The target was a DUF4398 domain-containing protein from Pseudomonadaceae.

Target sequence: MELITMNTSTAKTTFNGLRGLKLAALALGTSFLLAGCAGNPPSEQYAVTQSAVNAAVSAGGTEYAAVEMKSAQDKFKQAELFMQEKKYDEARKYAEQAEWDARVAERKAQAAKAQKAVQDARQGVNELREEGLRQAQPVSQ

Starting nanobody, numbered sequentially rather than by an antibody scheme: QVQLQESGGGLVQAGGSLRLSCAVSGISASNAIYYWYRQAPGKQRELVAIIGQFGVTNYADSAKGRFTISRDNTKNTVYLQMDNLKPEDTAVYYCNAKYNGAEYWGQGTQVTVSS

Folding the sequences together gives this model.
Amino acid sequence: MELITMNTSTAKTTFNGLRGLKLAALALGTSFLLAGCAGNPPSEQYAVTQSAVNAAVSAGGTEYAAVEMKSAQDKFKQAELFMQEKKYDEARKYAEQAEWDARVAERKAQAAKAQKAVQDARQGVNELREEGLRQAQPVSQ
Amino acid sequence: QVQLQESGGGLVQAGGSLRLSCAVSGISASNAIYYWYRQAPGKQRELVAIIGQFGVTNYADSAKGRFTISRDNTKNTVYLQMDNLKPEDTAVYYCNAKYNGAEYWGQGTQVTVSS
Repeated sequence: MELITMNTSTAKTTFNGLRGLKLAALALGTSFLLAGCAGNPPSEQYAVTQSAVNAAVSAGGTEYAAVEMKSAQDKFKQAELFMQEKKYDEARKYAEQAEWDARVAERKAQAAKAQKAVQDARQGVNELREEGLRQAQPVSQ
Repeated sequence: QVQLQESGGGLVQAGGSLRLSCAVSGISASNAIYYWYRQAPGKQRELVAIIGQFGVTNYADSAKGRFTISRDNTKNTVYLQMDNLKPEDTAVYYCNAKYNGAEYWGQGTQVTVSS
């Protein structure tokens, strides 16, 4: 009567028995219908995705990560279209993907700005050195 | 910082039209989700229309086919075109924006539809 021996075998058989719950594609479809009928829009995910997309734009994603930025925005628009159709599971999926792509775009833009700041600092040091040499020369007139 | 200012309300006869405007300042209008709500005397505030950040619209059943929400990013303004107005559309109309986890409200504009 030891729980460990029976439960381990039973659990693995139960997991294998979940092939019958692949037929729960019918039950999954039923759960989908019930969730869809319950009118559960993904408002929390939508707010998170909006914040991520706006942060990516603010970080310079349109300029420094254009491909990833466009991908995020296109997926968010797709989520909006699914929301209009009340297809909330699809809307959530696209909103999650849009958030991911927006975070990638933000990170790429931040890296590009940091690299530019290093380049600008090097150029600024060189310009100060060159201006010092010019200031040492007499001004004609 | 973020401010919404409604305009375009007024008195109109039944069957008439009005266009409400919501001027947006402090953010680009393209970075938020916008809502029109209305509140009739003695009633709870109700959602009328939504325009998503990428232009996808949704409408309450009472507004479908008569009202159109739109956004003009060059004027930083959101609109509610209201056609075939009925006395039951009489309410204070509010513009609302959701931006980066915060909500912002305008002061409202009165719409009165006479029979």

Nothing here was measured; all structures and binding outcomes were computational predictions.

Trial 1 made three edits to the binder: G52E/Y99R/G101V. In CDR2, G52 had only grazed target E80, while in CDR3, Y99 had brushed target Q50 and N54, and G101 target Q50 and S51. The predicted outcome for binding was a steep decline. No reliable pose emerged, so the new contacts were unknown. Glycine fits where other residues cannot, and losing either one may have caused crowding.

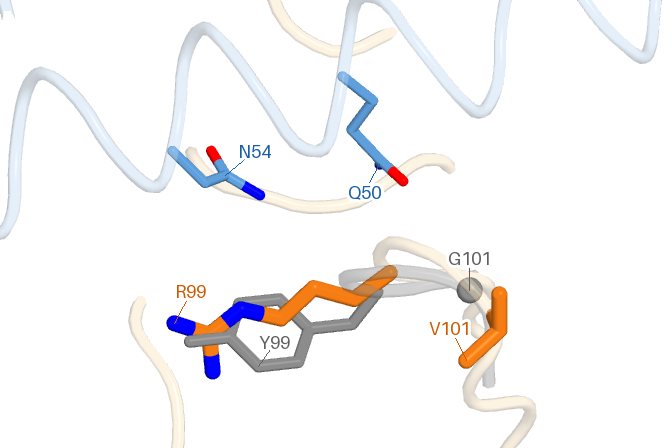
G101V and Y99R are overlaid on the earlier pose, with old side chains gray, new ones orange, and target Q50 and N54 blue. Only one of the repeated predictions is pictured each time, with dashes for its possible hydrogen bonds; the discussion ignores those that don't recur across predictions.

Trial 2 applied G52K/N100L to the starting design. Unlike the marginal G52, N100 had lain against target N54, hydrogen-bonded to it, and made a backbone hydrogen bond with target Q50. With these edits, the modelled complex seemed far more loosely bound. The binder could not be placed with confidence. Leucine's side chain cannot hydrogen-bond, though the lysine could equally have been responsible.

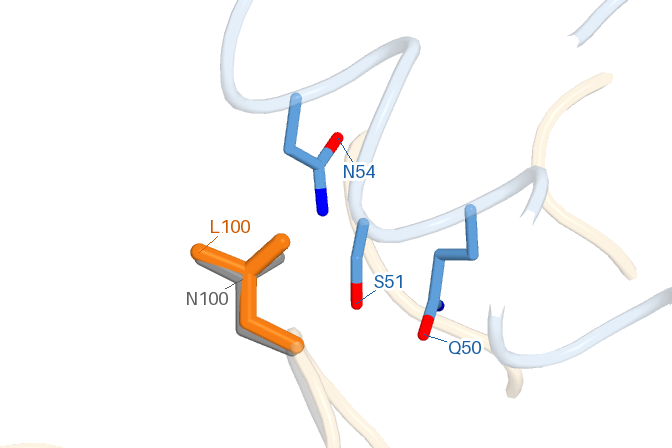
N100L is overlaid on the earlier pose beside target Q50, S51 and N54.

Trial 3 tried N31T/Y99T. In CDR1, N31 had made a backbone hydrogen bond with target N54, a residue Y99 scarcely reached. Computed scoring placed the variant above the starting design, and it became the current lead. The pose shifted: T31 rested on target N54 and made backbone hydrogen bonds with Q50 and N54, while T99 hydrogen-bonded to N54. A short hydroxyl side chain may have suited this polar patch better than a bulky ring, but neither edit was tested alone.

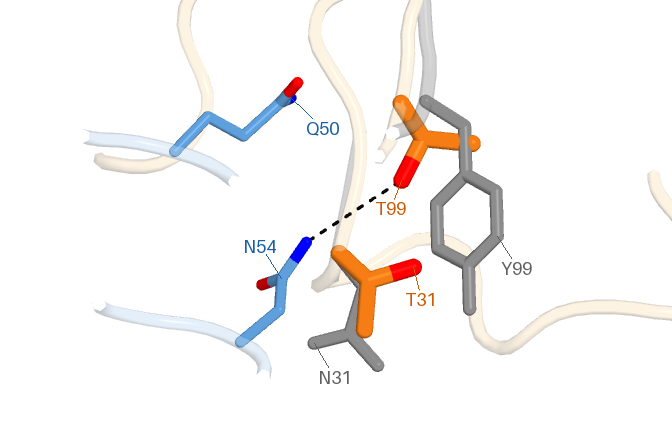
N31T and Y99T appear near target Q50 and N54, with the old binder laid onto the new pose.

Trial 4 introduced S28I/T31L/N58R. S28 in CDR1 had made no lasting contact, T31 had engaged target Q50 and N54, and N58 in CDR2 had leaned on target Q84. After these edits, the binder was predicted to bind tighter, and all three were carried forward into the current lead. I28 also lacked lasting contact. L31 lost the bond with target Q50 but kept its N54 contacts and reached V57, while R58 lay against target M83 as well as Q84. Longer side chains plausibly helped by covering the nonpolar V57 and M83, though their shares could not be separated.

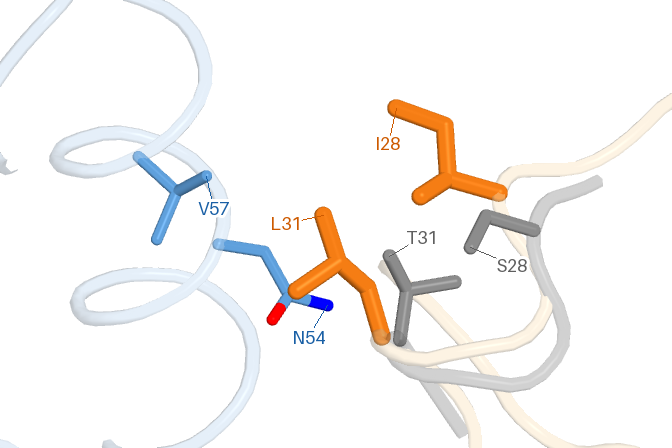
T31L and S28I are shown with target N54 and V57.

Trial 5 tested L31V/V56S/K98I. L31 had covered target N54 and V57, V56 in CDR2 had nestled against target E80, L81 and Q84, and K98 in CDR3 had made a backbone hydrogen bond with target Q50. Bearing these substitutions, the binder was expected to bind much less strongly. It had no dependable pose. Shortening positions 31 and 56 may have sacrificed nonpolar contact with target V57 and L81.

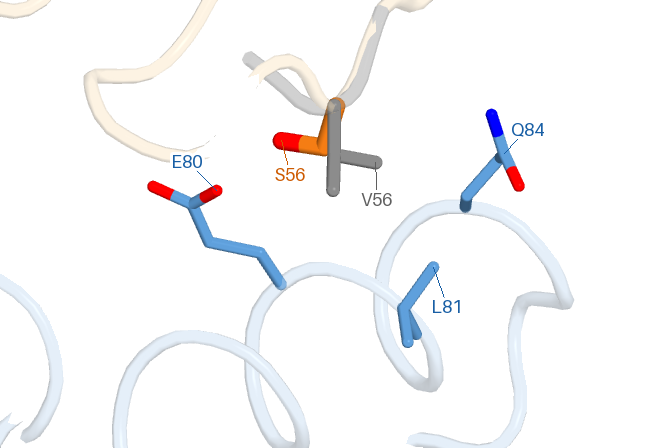
V56S is overlaid on the earlier pose beside target E80, L81 and Q84.

Trial 6 made the edits F54M/K98L. F54 in CDR2 had sat among target Q73, F76, K77 and E80, with a backbone hydrogen bond to E80, and K98 had its backbone bond with target Q50. When the pair was applied, contact with the target was predicted to weaken sharply. No trustworthy arrangement was found. Flexible methionine may have been a poor substitute for a flat ring, although losing the lysine could also have mattered.

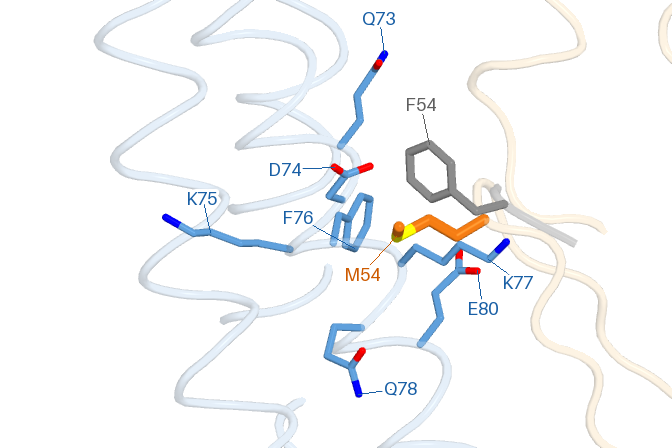
F54M is overlaid on the earlier pose among target residues including Q73, F76, K77 and E80.

Trial 7 changed the binder by L31F/G55P. L31 had rested on target N54 and V57, while G55 in CDR2 had only skimmed target E80. The computed outcome was a large decline in binding. The pose was uncertain. Proline restricts the backbone and may have distorted the loop next to F54, or the new ring at position 31 may have been too bulky.

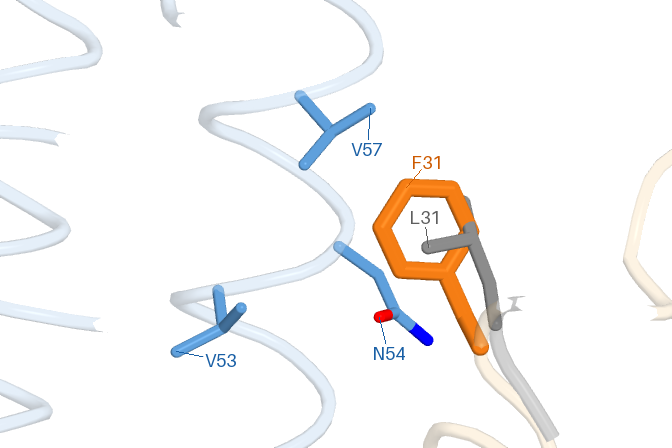
L31F is overlaid on the earlier pose beside target V53, N54 and V57.

Trial 8 altered two CDR2 neighbours with Q53L/F54L. Q53 had hydrogen-bonded to target Q50 and N54 and made a backbone bond with E80, while F54 had occupied the patch around target F76. With both leucines, the predicted complex seemed much looser. Its geometry was unresolved. The edits removed a hydrogen-bonding amide and an aromatic ring, and hydrophobicity alone apparently could not make up for the pair.

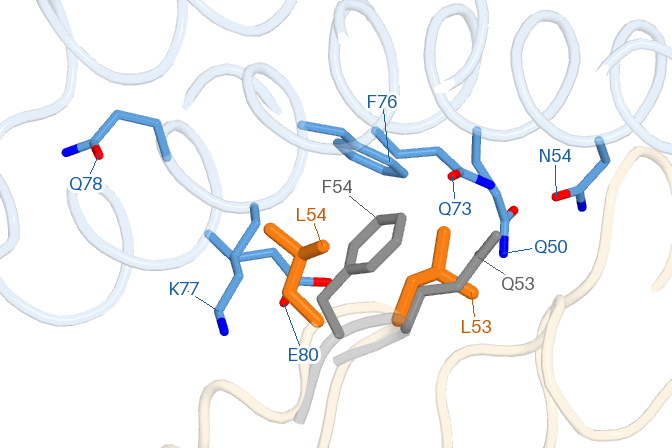
F54L and Q53L are overlaid on the earlier pose near target Q50, N54, F76 and E80.

Trial 9 combined I33Q/T99R/E103Q. I33 in CDR1 had lain against target Y46, T99 had hydrogen-bonded to target N54, and E103 in CDR3 had lacked a steady partner. Computed scoring put the variant far below the current lead. No new contacts could be assigned. Glutamine may have been too polar for the tyrosine ring, or arginine too long to reproduce threonine's bond.

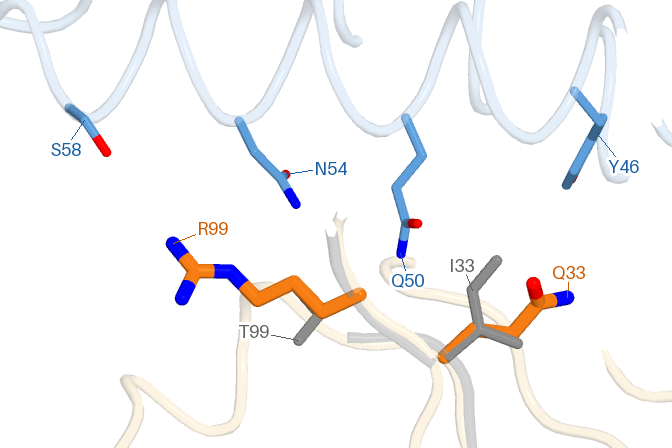
T99R and I33Q are overlaid on the earlier pose with target Y46, Q50, N54 and S58.

Trial 10 tried L31I/G55K, replacing the leucine on target N54 and V57 and the glycine at the edge of target E80. After these edits, the binder was predicted to bind far more loosely. It found no convincing placement. As in trial 7, the loop may have needed its glycine, but isoleucine also branches closer to the backbone than leucine and might have fitted differently.

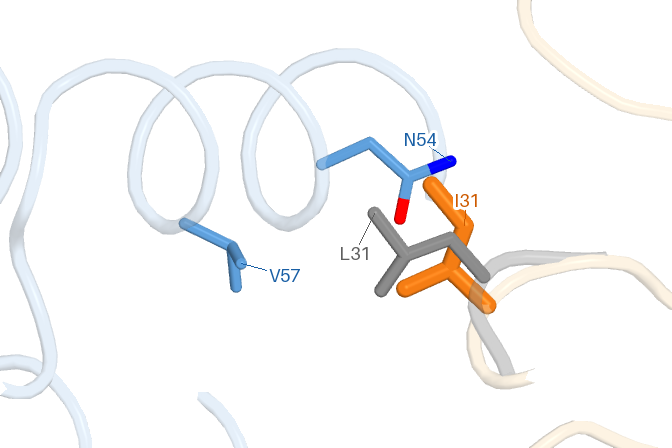
L31I is overlaid on the earlier pose beside target N54 and V57.

Trial 11 introduced G52V/T57N. G52 had hardly met target E80, and T57 in CDR2 had formed a backbone hydrogen bond with target Q84. Bearing this pair, the binder was expected to hold the target much less strongly. Its position could not be established. A backbone bond need not depend on the side chain, which made crowding at position 52 a plausible, though unproven, cause.

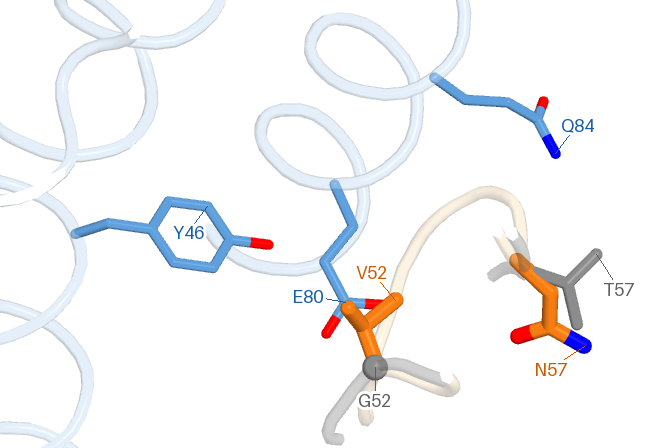
G52V and T57N are overlaid on the earlier pose with target Y46, E80 and Q84.

Trial 12 tested G52T/R58I/T99S. G52 had bordered target E80, R58 had spanned target M83 and Q84, and T99 had bonded to target N54. When these edits were applied, the modelled association weakened greatly. No credible pose remained. Serine kept a hydroxyl, so the lost glycine or the shorter reach at position 58 seemed likelier explanations.

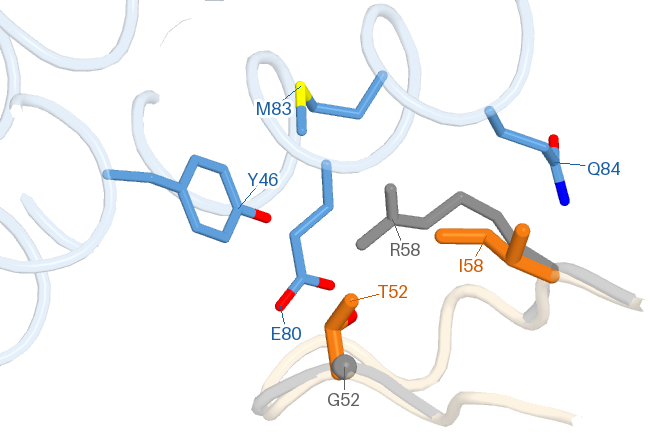
R58I and G52T are overlaid on the earlier pose with target Y46, E80, M83 and Q84.

Trial 13 made three edits in CDR2: F54W/T57M/R58S. F54 had fitted against target Q73, F76, K77 and E80, T57 had its backbone bond with target Q84, and R58 had covered target M83 and Q84. The predicted result was a severe decline in binding. The new contacts could not be determined. Tryptophan, though aromatic, may have been too large, and serine probably could not reach M83.

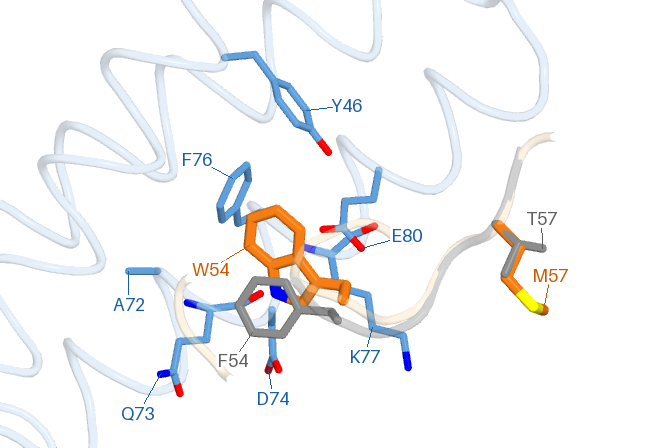
F54W and T57M are overlaid on the earlier pose near target Y46, Q73, F76, K77 and E80.

Trial 14 applied I33L/F54L/T99E. The old residues had touched target Y46, the patch around F76, and N54, respectively. With these edits, the computed complex seemed far less tightly bound. It lacked a well-defined pose. F54L was shared with trial 8, again suggesting that the ring mattered, although the reshaped side chain at 33 or the charge at 99 could have contributed.

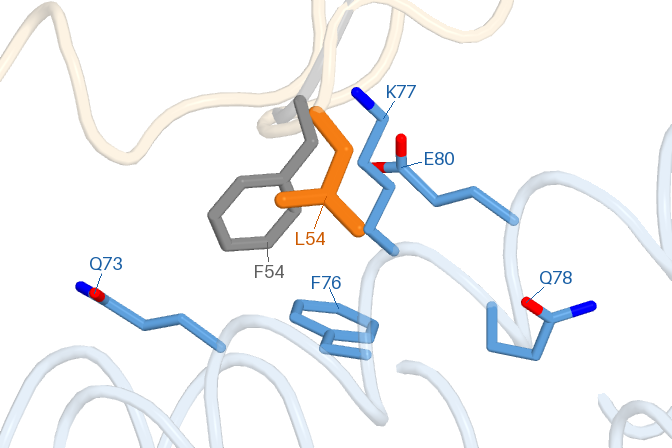
F54L is overlaid on the earlier pose beside target Q73, F76, K77, Q78 and E80.

Trial 15 tried L31M/Q53E/T57S. L31 had contacted target N54 and V57, Q53 had bonded to target Q50, N54 and E80, and T57 to target Q84. The prediction placed this variant far below the current lead. In a shifted pose, M31 kept leucine's contacts and added a backbone bond with target Q50, and S57 retained the backbone bond with Q84. E53 kept the bonds with target Q50 and E80 but lost the one with N54. Glutamate lacks glutamine's hydrogen-bond donor and would bring negative charge near E80, so Q53E was the likeliest cause, though it was not isolated.

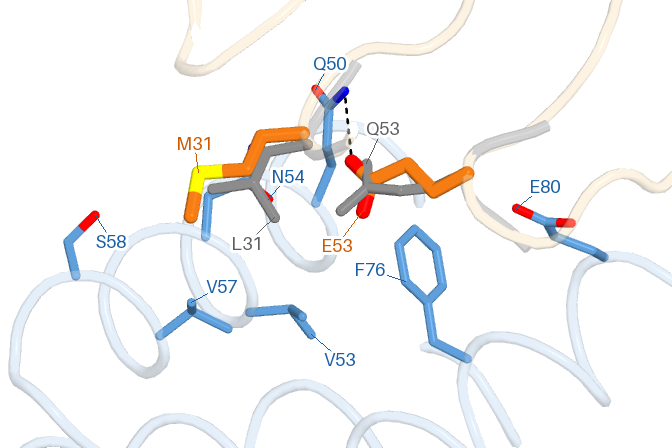
L31M and Q53E are shown with target residues including Q50, N54, V57 and E80.

Trial 16 paired G52R/T99Y, replacing the glycine near target E80 and returning the threonine that bonded to target N54 to its original tyrosine. After these edits, the binder was predicted to bind much more loosely. No reliable pose was obtained. Tyrosine may have cost that bond, but it had been compatible with a pose in the starting design, so suspicion also fell on arginine.

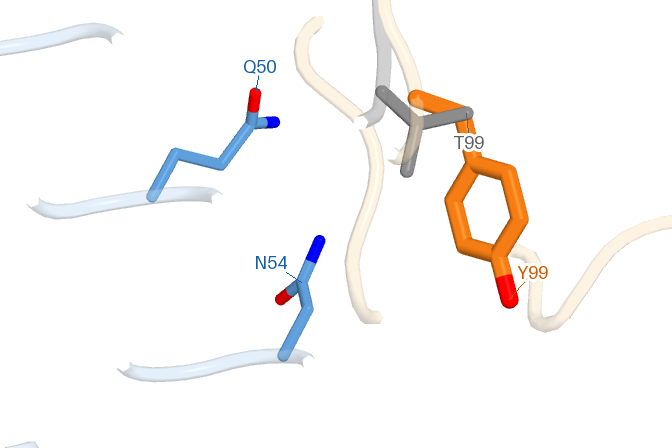
T99Y is overlaid on the earlier pose beside target Q50 and N54.

The best design overall came from trial 4 and carried S28I/N31L/N58R/Y99T relative to the start. It was predicted to bind far better than the starting nanobody, with moderate confidence in its interface.

Final sequence: QVQLQESGGGLVQAGGSLRLSCAVSGIIASLAIYYWYRQAPGKQRELVAIIGQFGVTRYADSAKGRFTISRDNTKNTVYLQMDNLKPEDTAVYYCNAKTNGAEYWGQGTQVTVSS

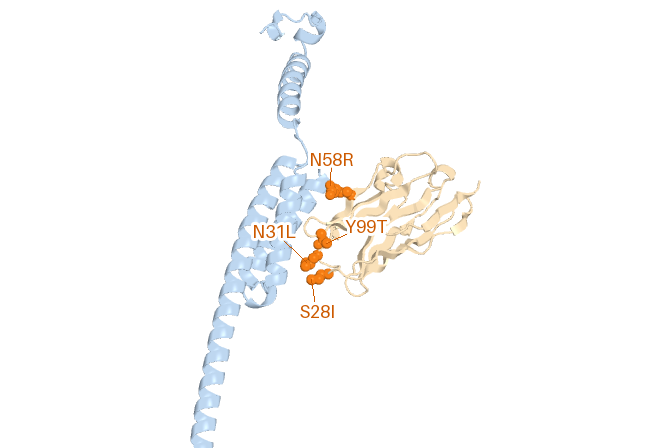
The whole final complex is shown with the target pale blue, the binder pale orange, and side chains that differ from the start as orange spheres.

On this helical site, the predictions favored polar binder residues facing target Q50 and N54: a neutral amide at Q53, a small hydroxyl at T99 and an amide at N100, supported by backbone bonds at K98 and, toward target Q84, T57. Around these they favored close-fitting nonpolar side chains, with L31 on target V57, I33 on target Y46, the F54 ring beside target F76, and V56 against target L81. A long side chain at binder position 58 reached target M83, whereas I28 had no evident role at the interface.

The predictions argued against replacing binder G52 or G55, exchanging F54, or putting an acid or leucine at position 53. Every variant that did so fared far worse, as did those replacing L31, I33, T57, R58 or K98. Because edits always came in groups, these were patterns across trials rather than proof about any single position.